User: The target is a barstar family protein from Oleidesulfovibrio: MKDRQLLLFTDSSVHFCSKQSDIRDRYAESKVMETSFANVKSKLDLMIEIEKVMQFPDYFGRNWDALEECMQDMKWLPAKHYILIIHDAEDCWKNIPEVVYTLIEIWVDSALYWRKRETAFHLVFTV
The starting nanobody, numbered sequentially, is: QVQLVESGGGLVQPGRSLRLSCAASGYIDSRRSRAWYRQAPGKQRELVASILRSGTLIYADSVKGRFTISRDNGKNTVYLQMNSLKPEDTAVYYCNVTREDYWGQGTQVTVSS

Predicted starting complex, target first:
């Protein structure tokens, strides 16, 4: 069961790989944000983890719309490019897959926003 | 409060087509993503297709090239055209308004000779 991950149509902004070092090398000027979803068991846990790793400001409302607004702002953490690396998401895929898919959808829309501004915005799930 | 009603499921032979519809009662912000999920017995619920507010389409690799998601905002309805159906497509199909946690009751699709 757990080894049957849904393979999404991955555009150039969302990656599933075991070699995150290749991503880091390719985007050497990037701000690399790295965390583990081992303890993420709910939508709220996910919001708190993202808030922490992306250093969202105190006004973050911990909802999907607020997440998107913050992901498309990032003025508190300026960088040429952004990479978020998430380890240990297997249990999230198993137990709360729709929450992970919603994160991915928001990331894809945010990556399109940043692409128009010549900034790469990459999400990596290590497998 | 929004209610989603799926229709168009049924029993079909492999290689045939079905078109699922998801009608919504009530207001849905046109900027929300609309999605189709499916769940087979004993399996996890999985994303089949999503149409994002930007118009970007996301498909599961297993259905890409065979399934097409579309929406008609005037009818407050989203569709899933399923071509070249395979037995492994057998599942209950659910529509969803992403972020809003609105789900339909599901429609059964069975692909069997």
């Amino acid at each position: 069961m757990k080894d049957r991950q849904l393979l999404l149509f991955t555009d150039s902004s969302v990656h599933f790989c075991s070699k995150q070092s290749d991503i880091r090398d390719r985007y050497a000027e990037s701000k690399v944000m790295e965390t583990s979803f081992a303890n993420v068991k709910s939508k709220l846990d996910l919001m708190i983890e993202i808030e922490k790793v992306m250093q969202f400001p105190d006004y973050f409302g911990r909802n999907w719309d607020a997440l998107e607004e913050c992901m498309q702002d990032m003025k508190w953490l300026p960088a040429k490019h952004y990479i978020l690396i998430i380890h240990d998401a297997e249990d999230c895929w198993k137990n709360i897959p729709e929450v992970v898919y919603t994160l991915i959808e928001i990331w894809v829309d945010s990556a399109l926003y940043w692409r128009k501004r010549e900034t790469a915005f990459h999400l990596v799930f290590t497998v | 409060q929004v209610q989603l009603v799926e229709s168009g499921g049924g029993l079909v032979q492999p290689g045939r087509s079905l078109r699922l519809s998801c009608a919504a009662s009530g207001y849905i912000d046109s900027r929300r993503s609309r999605a189709w999920y499916r769940q087979a017995p004993g399996k996890q619920r999985e994303l089949v297709a999503s149409i994002l507010r930007s118009g970007t389409l996301i498909y599961a690799d297993s259905v890409k090239g065979r399934f097409t998601i579309s929406r008609d905002n005037g009818k407050n309805t989203v569709y899933l055209q399923m071509n070249s159906l395979k037995p492994e497509d057998t599942a209950v199909y659910y529509c969803n308004v992403t972020r809003e946690d609105y789900w339909g009751q599901g429609t059964q699709v069975t692909v069997s000779s």

Reply: Every structure and outcome here is computed, not measured, and comes from comparing predicted interfaces.

User: In the first round, is the nanobody's R32Y variant a weaker or stronger partner for the target?

Reply: Apparently neither, in the predictions. R32, in CDR1, forms a salt bridge with target D65, whereas tyrosine hydrogen-bonds to D65 and rests against it. Binder R31 takes over the salt bridge, which may compensate. Binder S33 also gains a hydrogen bond to target E105, and binder D61 meets target L8. The starting design stays.

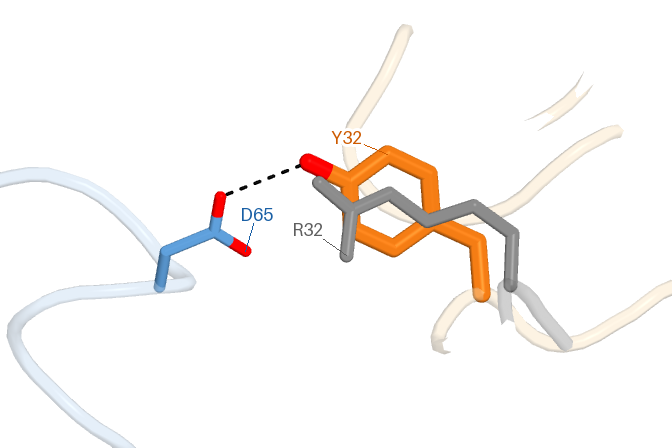
R32Y beside target D65, with the old side chain gray, the new one orange and target residues blue. Here and below, any dashes link polar atoms that lie close in one sampled model; the discussion ignores those that don't recur across predictions.

User: Should I expect S33Q with R99Y to leave binding intact, or change it?

Reply: Expect a change, much for the worse. Binder S33 only grazes target E105, but R99, in CDR3, lies against target W64 and I106 and forms salt bridges with D65 and E68. The variant has no reliable docked position. Losing arginine's charge is a plausible cause, though the mutations aren't tested separately.

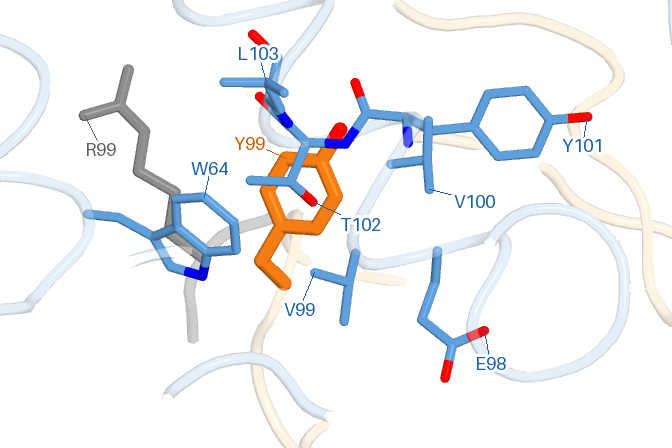
R99Y laid onto the earlier pose, near target W64, E98, Y101 and T102.

User: If the best design so far acquires S50N, which way does binding move?

Reply: Sharply downward, the prediction says. S50, in CDR2, hydrogen-bonds to target E105, while asparagine hardly reaches it. Binder S54 also loses its hydrogen bond to target D109. Perhaps the larger amide cannot reproduce the geometry of serine's short hydroxyl and disturbs the loop.

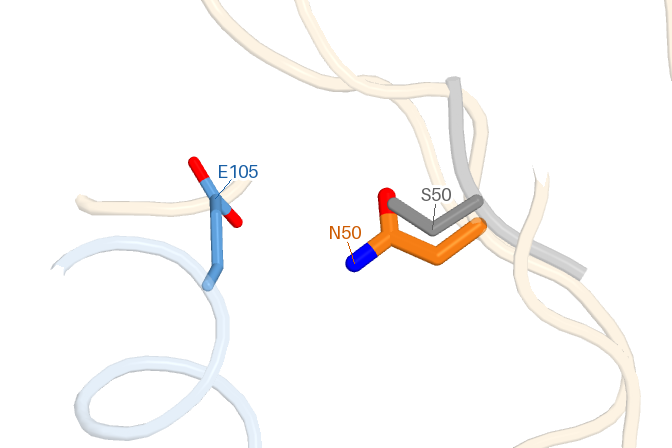
S50N beside target E105.

User: Does R32A with L52Y improve or worsen binding?

Reply: It greatly worsens predicted binding, and the complex can't be placed with confidence. Alanine cannot keep R32's salt bridge to target D65, and tyrosine puts a bulky ring where L52, in CDR2, nestles against target E105, V108 and D109. Either could be responsible.

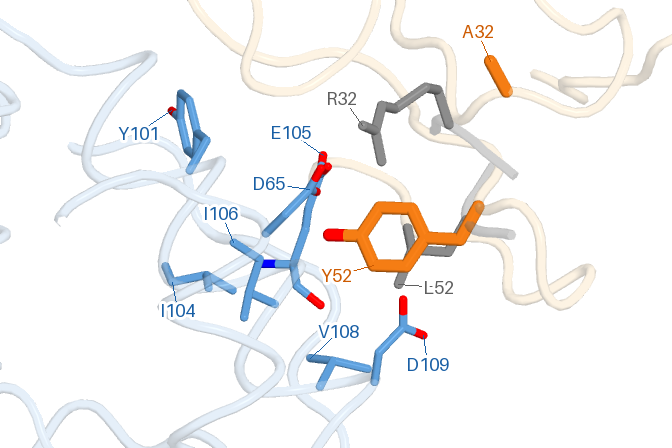
L52Y and R32A laid onto the earlier pose, near target D65, E105, V108 and D109.

User: Predict the consequence of S33T with T98I for target engagement.

Reply: Probably far weaker engagement, with no dependable pose. Binder T98, in CDR3, touches target T102 and hydrogen-bonds to E105, which S33 also brushes. Isoleucine removes a hydroxyl and both mutations add bulk, so crowding near E105 is one possible explanation. The starting design is still the best.

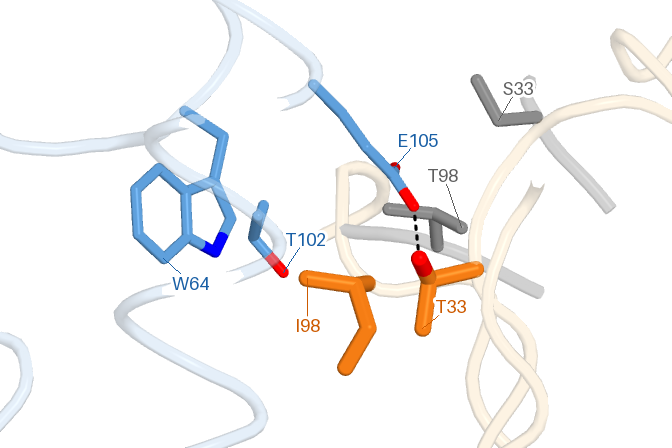
T98I and S33T near target W64, T102 and E105.

User: What's the verdict on S33G with L57Y?

Reply: Favourable: predicted binding improves, and this becomes the best design so far. Binder S33 and L57 only skim target E105 and F9, respectively, and neither replacement makes a lasting contact. Elsewhere, binder S54 gains a backbone hydrogen bond to target D109, and binder D61 settles against target L8, bonding backbone to backbone. Binder T98 loses its hydrogen bond to E105. The benefit seems indirect and can't be assigned to either mutation.

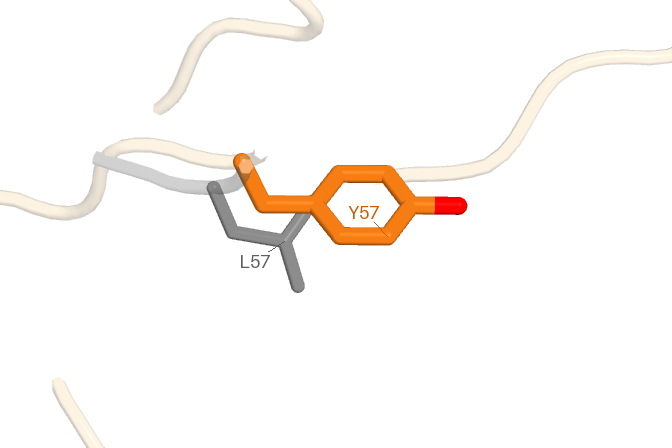
L57Y, with no target residue close enough to draw.

User: Is the R53N variant of that design a weaker or stronger partner?

Reply: Stronger, the modelling suggests, so N53 is carried forward. R53, in CDR2, has a salt bridge with target E68 and a backbone hydrogen bond to D109. Asparagine keeps only the backbone bond. The contacts don't explain the gain, but that salt bridge appears dispensable.

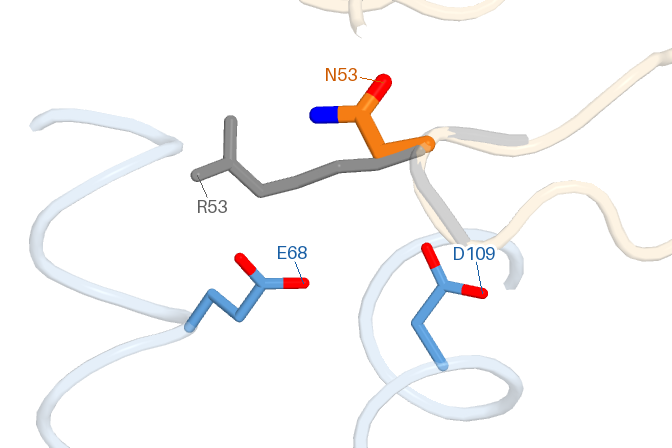
R53N near target E68 and D109.

User: Should I expect I58L with T98P to change binding?

Reply: Yes, expect a change for the better, and both mutations are kept. I58, in CDR2, leans on target F9 and V108, while leucine merely grazes E105. Binder T98 now only brushes E105, and proline lightly touches target W64 and T102 as well. Binder S54 gains close contact with target D109. Proline may steady CDR3 by restricting its backbone, but neither mutation is isolated.

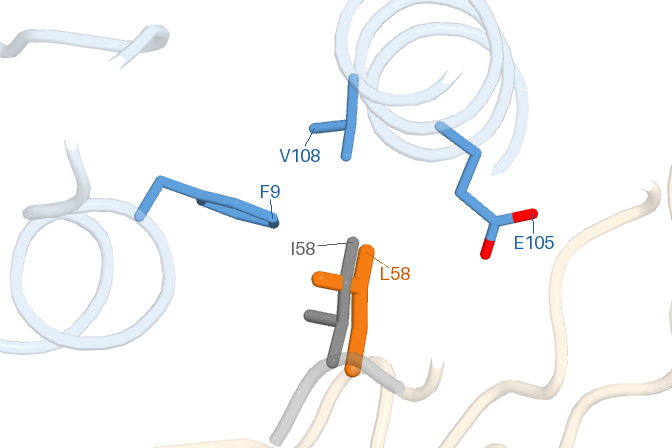
I58L near target F9, E105 and V108.

User: Suppose the best design so far acquires L52Y alone. Where does binding go?

Reply: Steeply downward, most likely. Leucine fits against target E105, V108 and D109, and with tyrosine no convincing complex emerges. The ring is probably too large for this spot, which could also account for the earlier R32A and L52Y result.

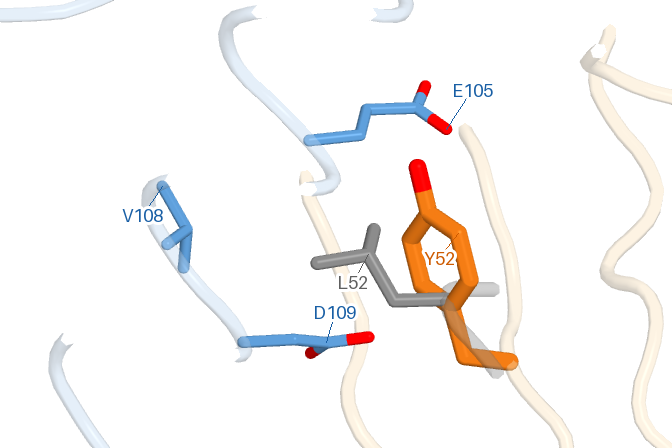
L52Y laid onto the earlier pose, against target E105, V108 and D109.

User: Can you tell me whether R32Y with L52Y improves or worsens binding?

Reply: It worsens computed binding severely, again leaving the pose unresolved. The mutations replace the arginine paired with target D65 and the leucine against E105, V108 and D109. R32Y was neutral in the starting design and L52Y is damaging alone, so position 52 is the likelier cause.

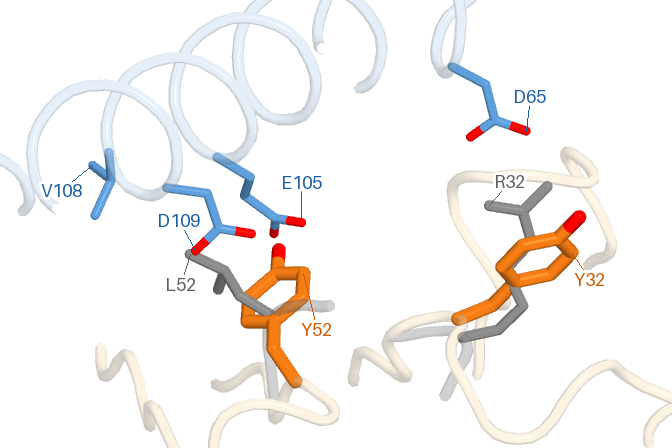
L52Y and R32Y laid onto the earlier pose, near target D65, E105, V108 and D109.

User: What do you predict for engagement with N53I and Y59F?

Reply: Probably much weaker engagement. Binder position 53 barely meets target D109 with either side chain. Binder Y59 skims target L8, while F59 forms a hydrogen bond with it between backbones. The nanobody shifts, and its R45 gains a salt bridge to target E98. However, binder S54 loses its backbone bond and packing with D109, and binder T56 leaves target L112. The new bonds seem not to make up for CDR2's loosened grip.

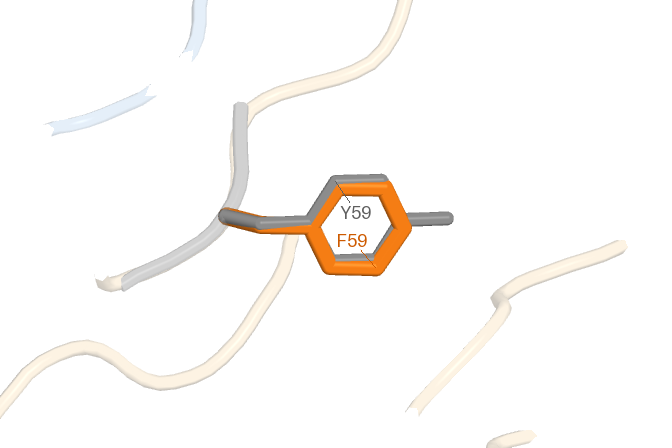
Y59F, with the old binder laid onto the new pose and no target residue close enough to draw.

User: What's the verdict on L52I with P98T?

Reply: Unfavourable, with weaker predicted binding. Binder I52 touches the same target residues as leucine: E105, V108 and D109. Restoring T98 gives up proline's light contacts with target W64 and T102. Binder R99 gains a salt bridge to D109, but binder S54 no longer packs there. Isoleucine's different branching or the loss of proline's rigidity could be the reason.

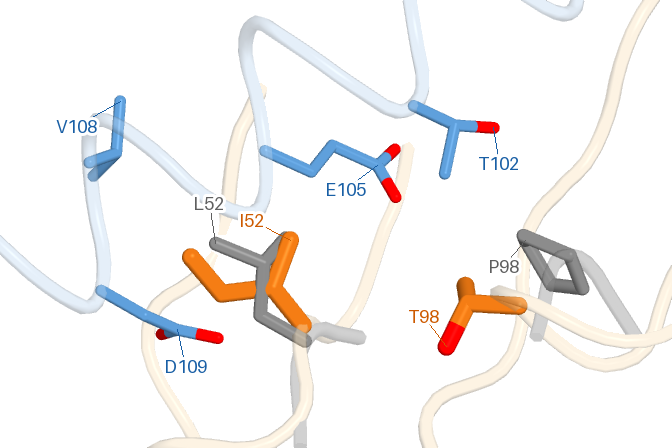
L52I and P98T near target T102, E105, V108 and D109.

User: Is the variant with S54N and R99Y a weaker or stronger partner?

Reply: Far weaker, it appears, as the prediction finds no trustworthy arrangement. Binder S54 holds target D109 through packing and both side-chain and backbone hydrogen bonds, which a larger residue might upset. Y99 cannot replace arginine's salt bridges to target D65 and E68. Their separate effects are unknown.

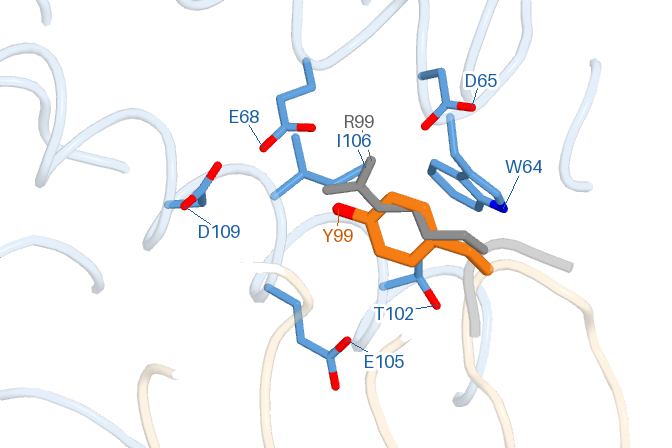
R99Y near target W64, D65, E68 and I106.

User: Should I expect R99D to leave binding intact?

Reply: No, expect a large drop, with no well-defined pose. Arginine's long chain lies along target W64 and I106 and brings a positive charge to D65 and E68. Aspartate is short and negative, so it likely replaces attraction with repulsion.

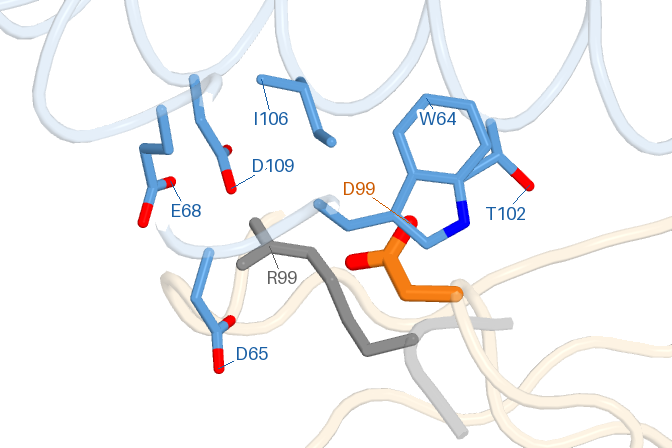
R99D laid onto the earlier pose, near target W64, D65, E68 and I106.

User: If the best design so far takes S50D and R99G, which way does binding move?

Reply: Far downward, most likely, and the docking becomes uncertain. D50 would put a negative charge beside target E105, where serine makes a hydrogen bond. G99 removes the side chain that engages target W64, I106, D65 and E68. Either could plausibly be enough.

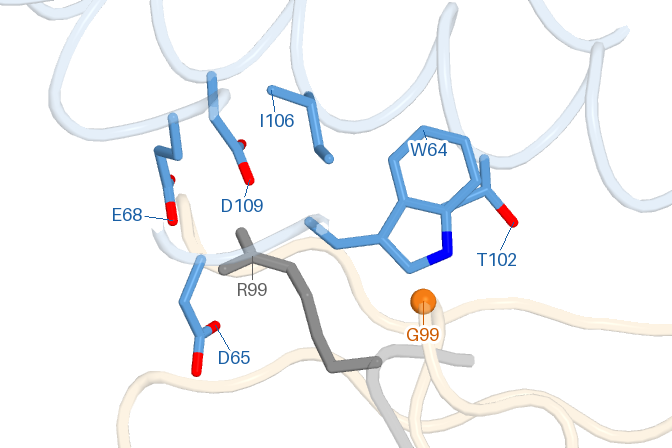
R99G near target W64, D65, E68 and I106.

User: Does R99T improve or worsen binding?

Reply: It worsens predicted binding, though less than R99D does. Threonine still touches target W64 but loses I106 and the salt bridges to D65 and E68. Binder N53 regains its backbone bond to target D109, and binder D61 packs against target L8. Being uncharged, threonine presumably avoids aspartate's repulsion, but it lacks arginine's reach and attraction.

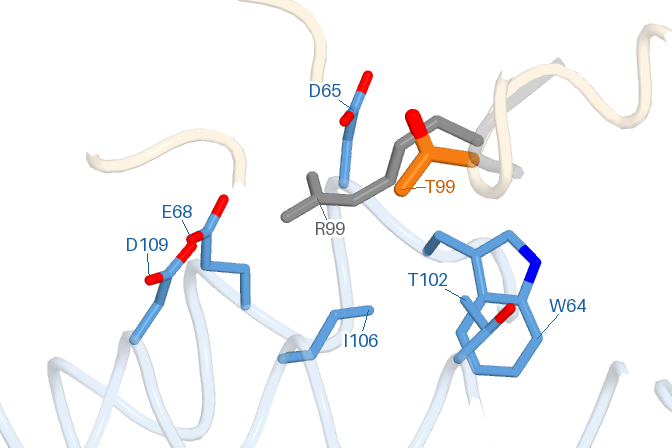
R99T near target W64, D65, E68 and I106.

User: Which design is best overall, and what does this target want from a binder?

Reply: The best carries S33G, R53N, L57Y, I58L and T98P. Its modelled interface is confident, and it is predicted to bind far better than the start: QVQLVESGGGLVQPGRSLRLSCAASGYIDSRRGRAWYRQAPGKQRELVASILNSGTYLYADSVKGRFTISRDNGKNTVYLQMNSLKPEDTAVYYCNVPREDYWGQGTQVTVSS

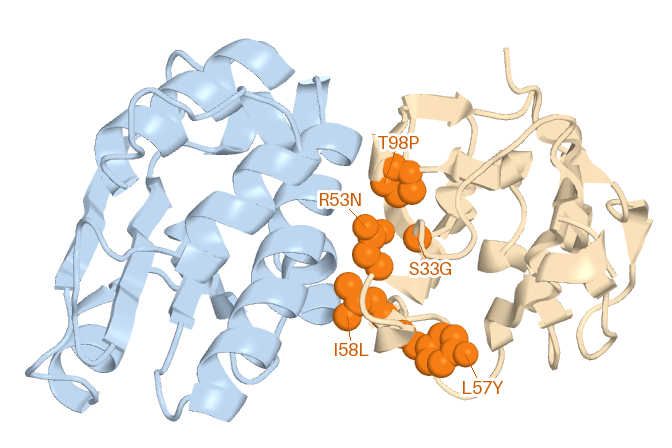
The final complex, with the target pale blue, the binder pale orange and side chains that differ from the start as orange spheres.

The predictions favor a binder that complements a largely helical surface mixing acidic and hydrophobic residues. Position 99 needs a long, positive side chain to span target W64 and I106 and pair with D65 and E68. CDR2 works best with a small hydroxyl at 50 for target E105 and leucine at 52 against E105, V108 and D109. Its S54 grips D109, and its T56 rests on L112.

Binder R32 also pairs with target D65, though tyrosine is tolerated in the starting design. Framework Y37, L47 and W103 cover target E98 and Y101, and Q44 bonds to the backbone of target W93, but none of these is varied. Asparagine is preferred to arginine at 53, while G33, Y57, L58 and P98 are supported only in pairs.

The predictions argue against an aromatic ring at 52, asparagine at 50, a short or acidic residue at 99, and changes that pull S54 away from target D109.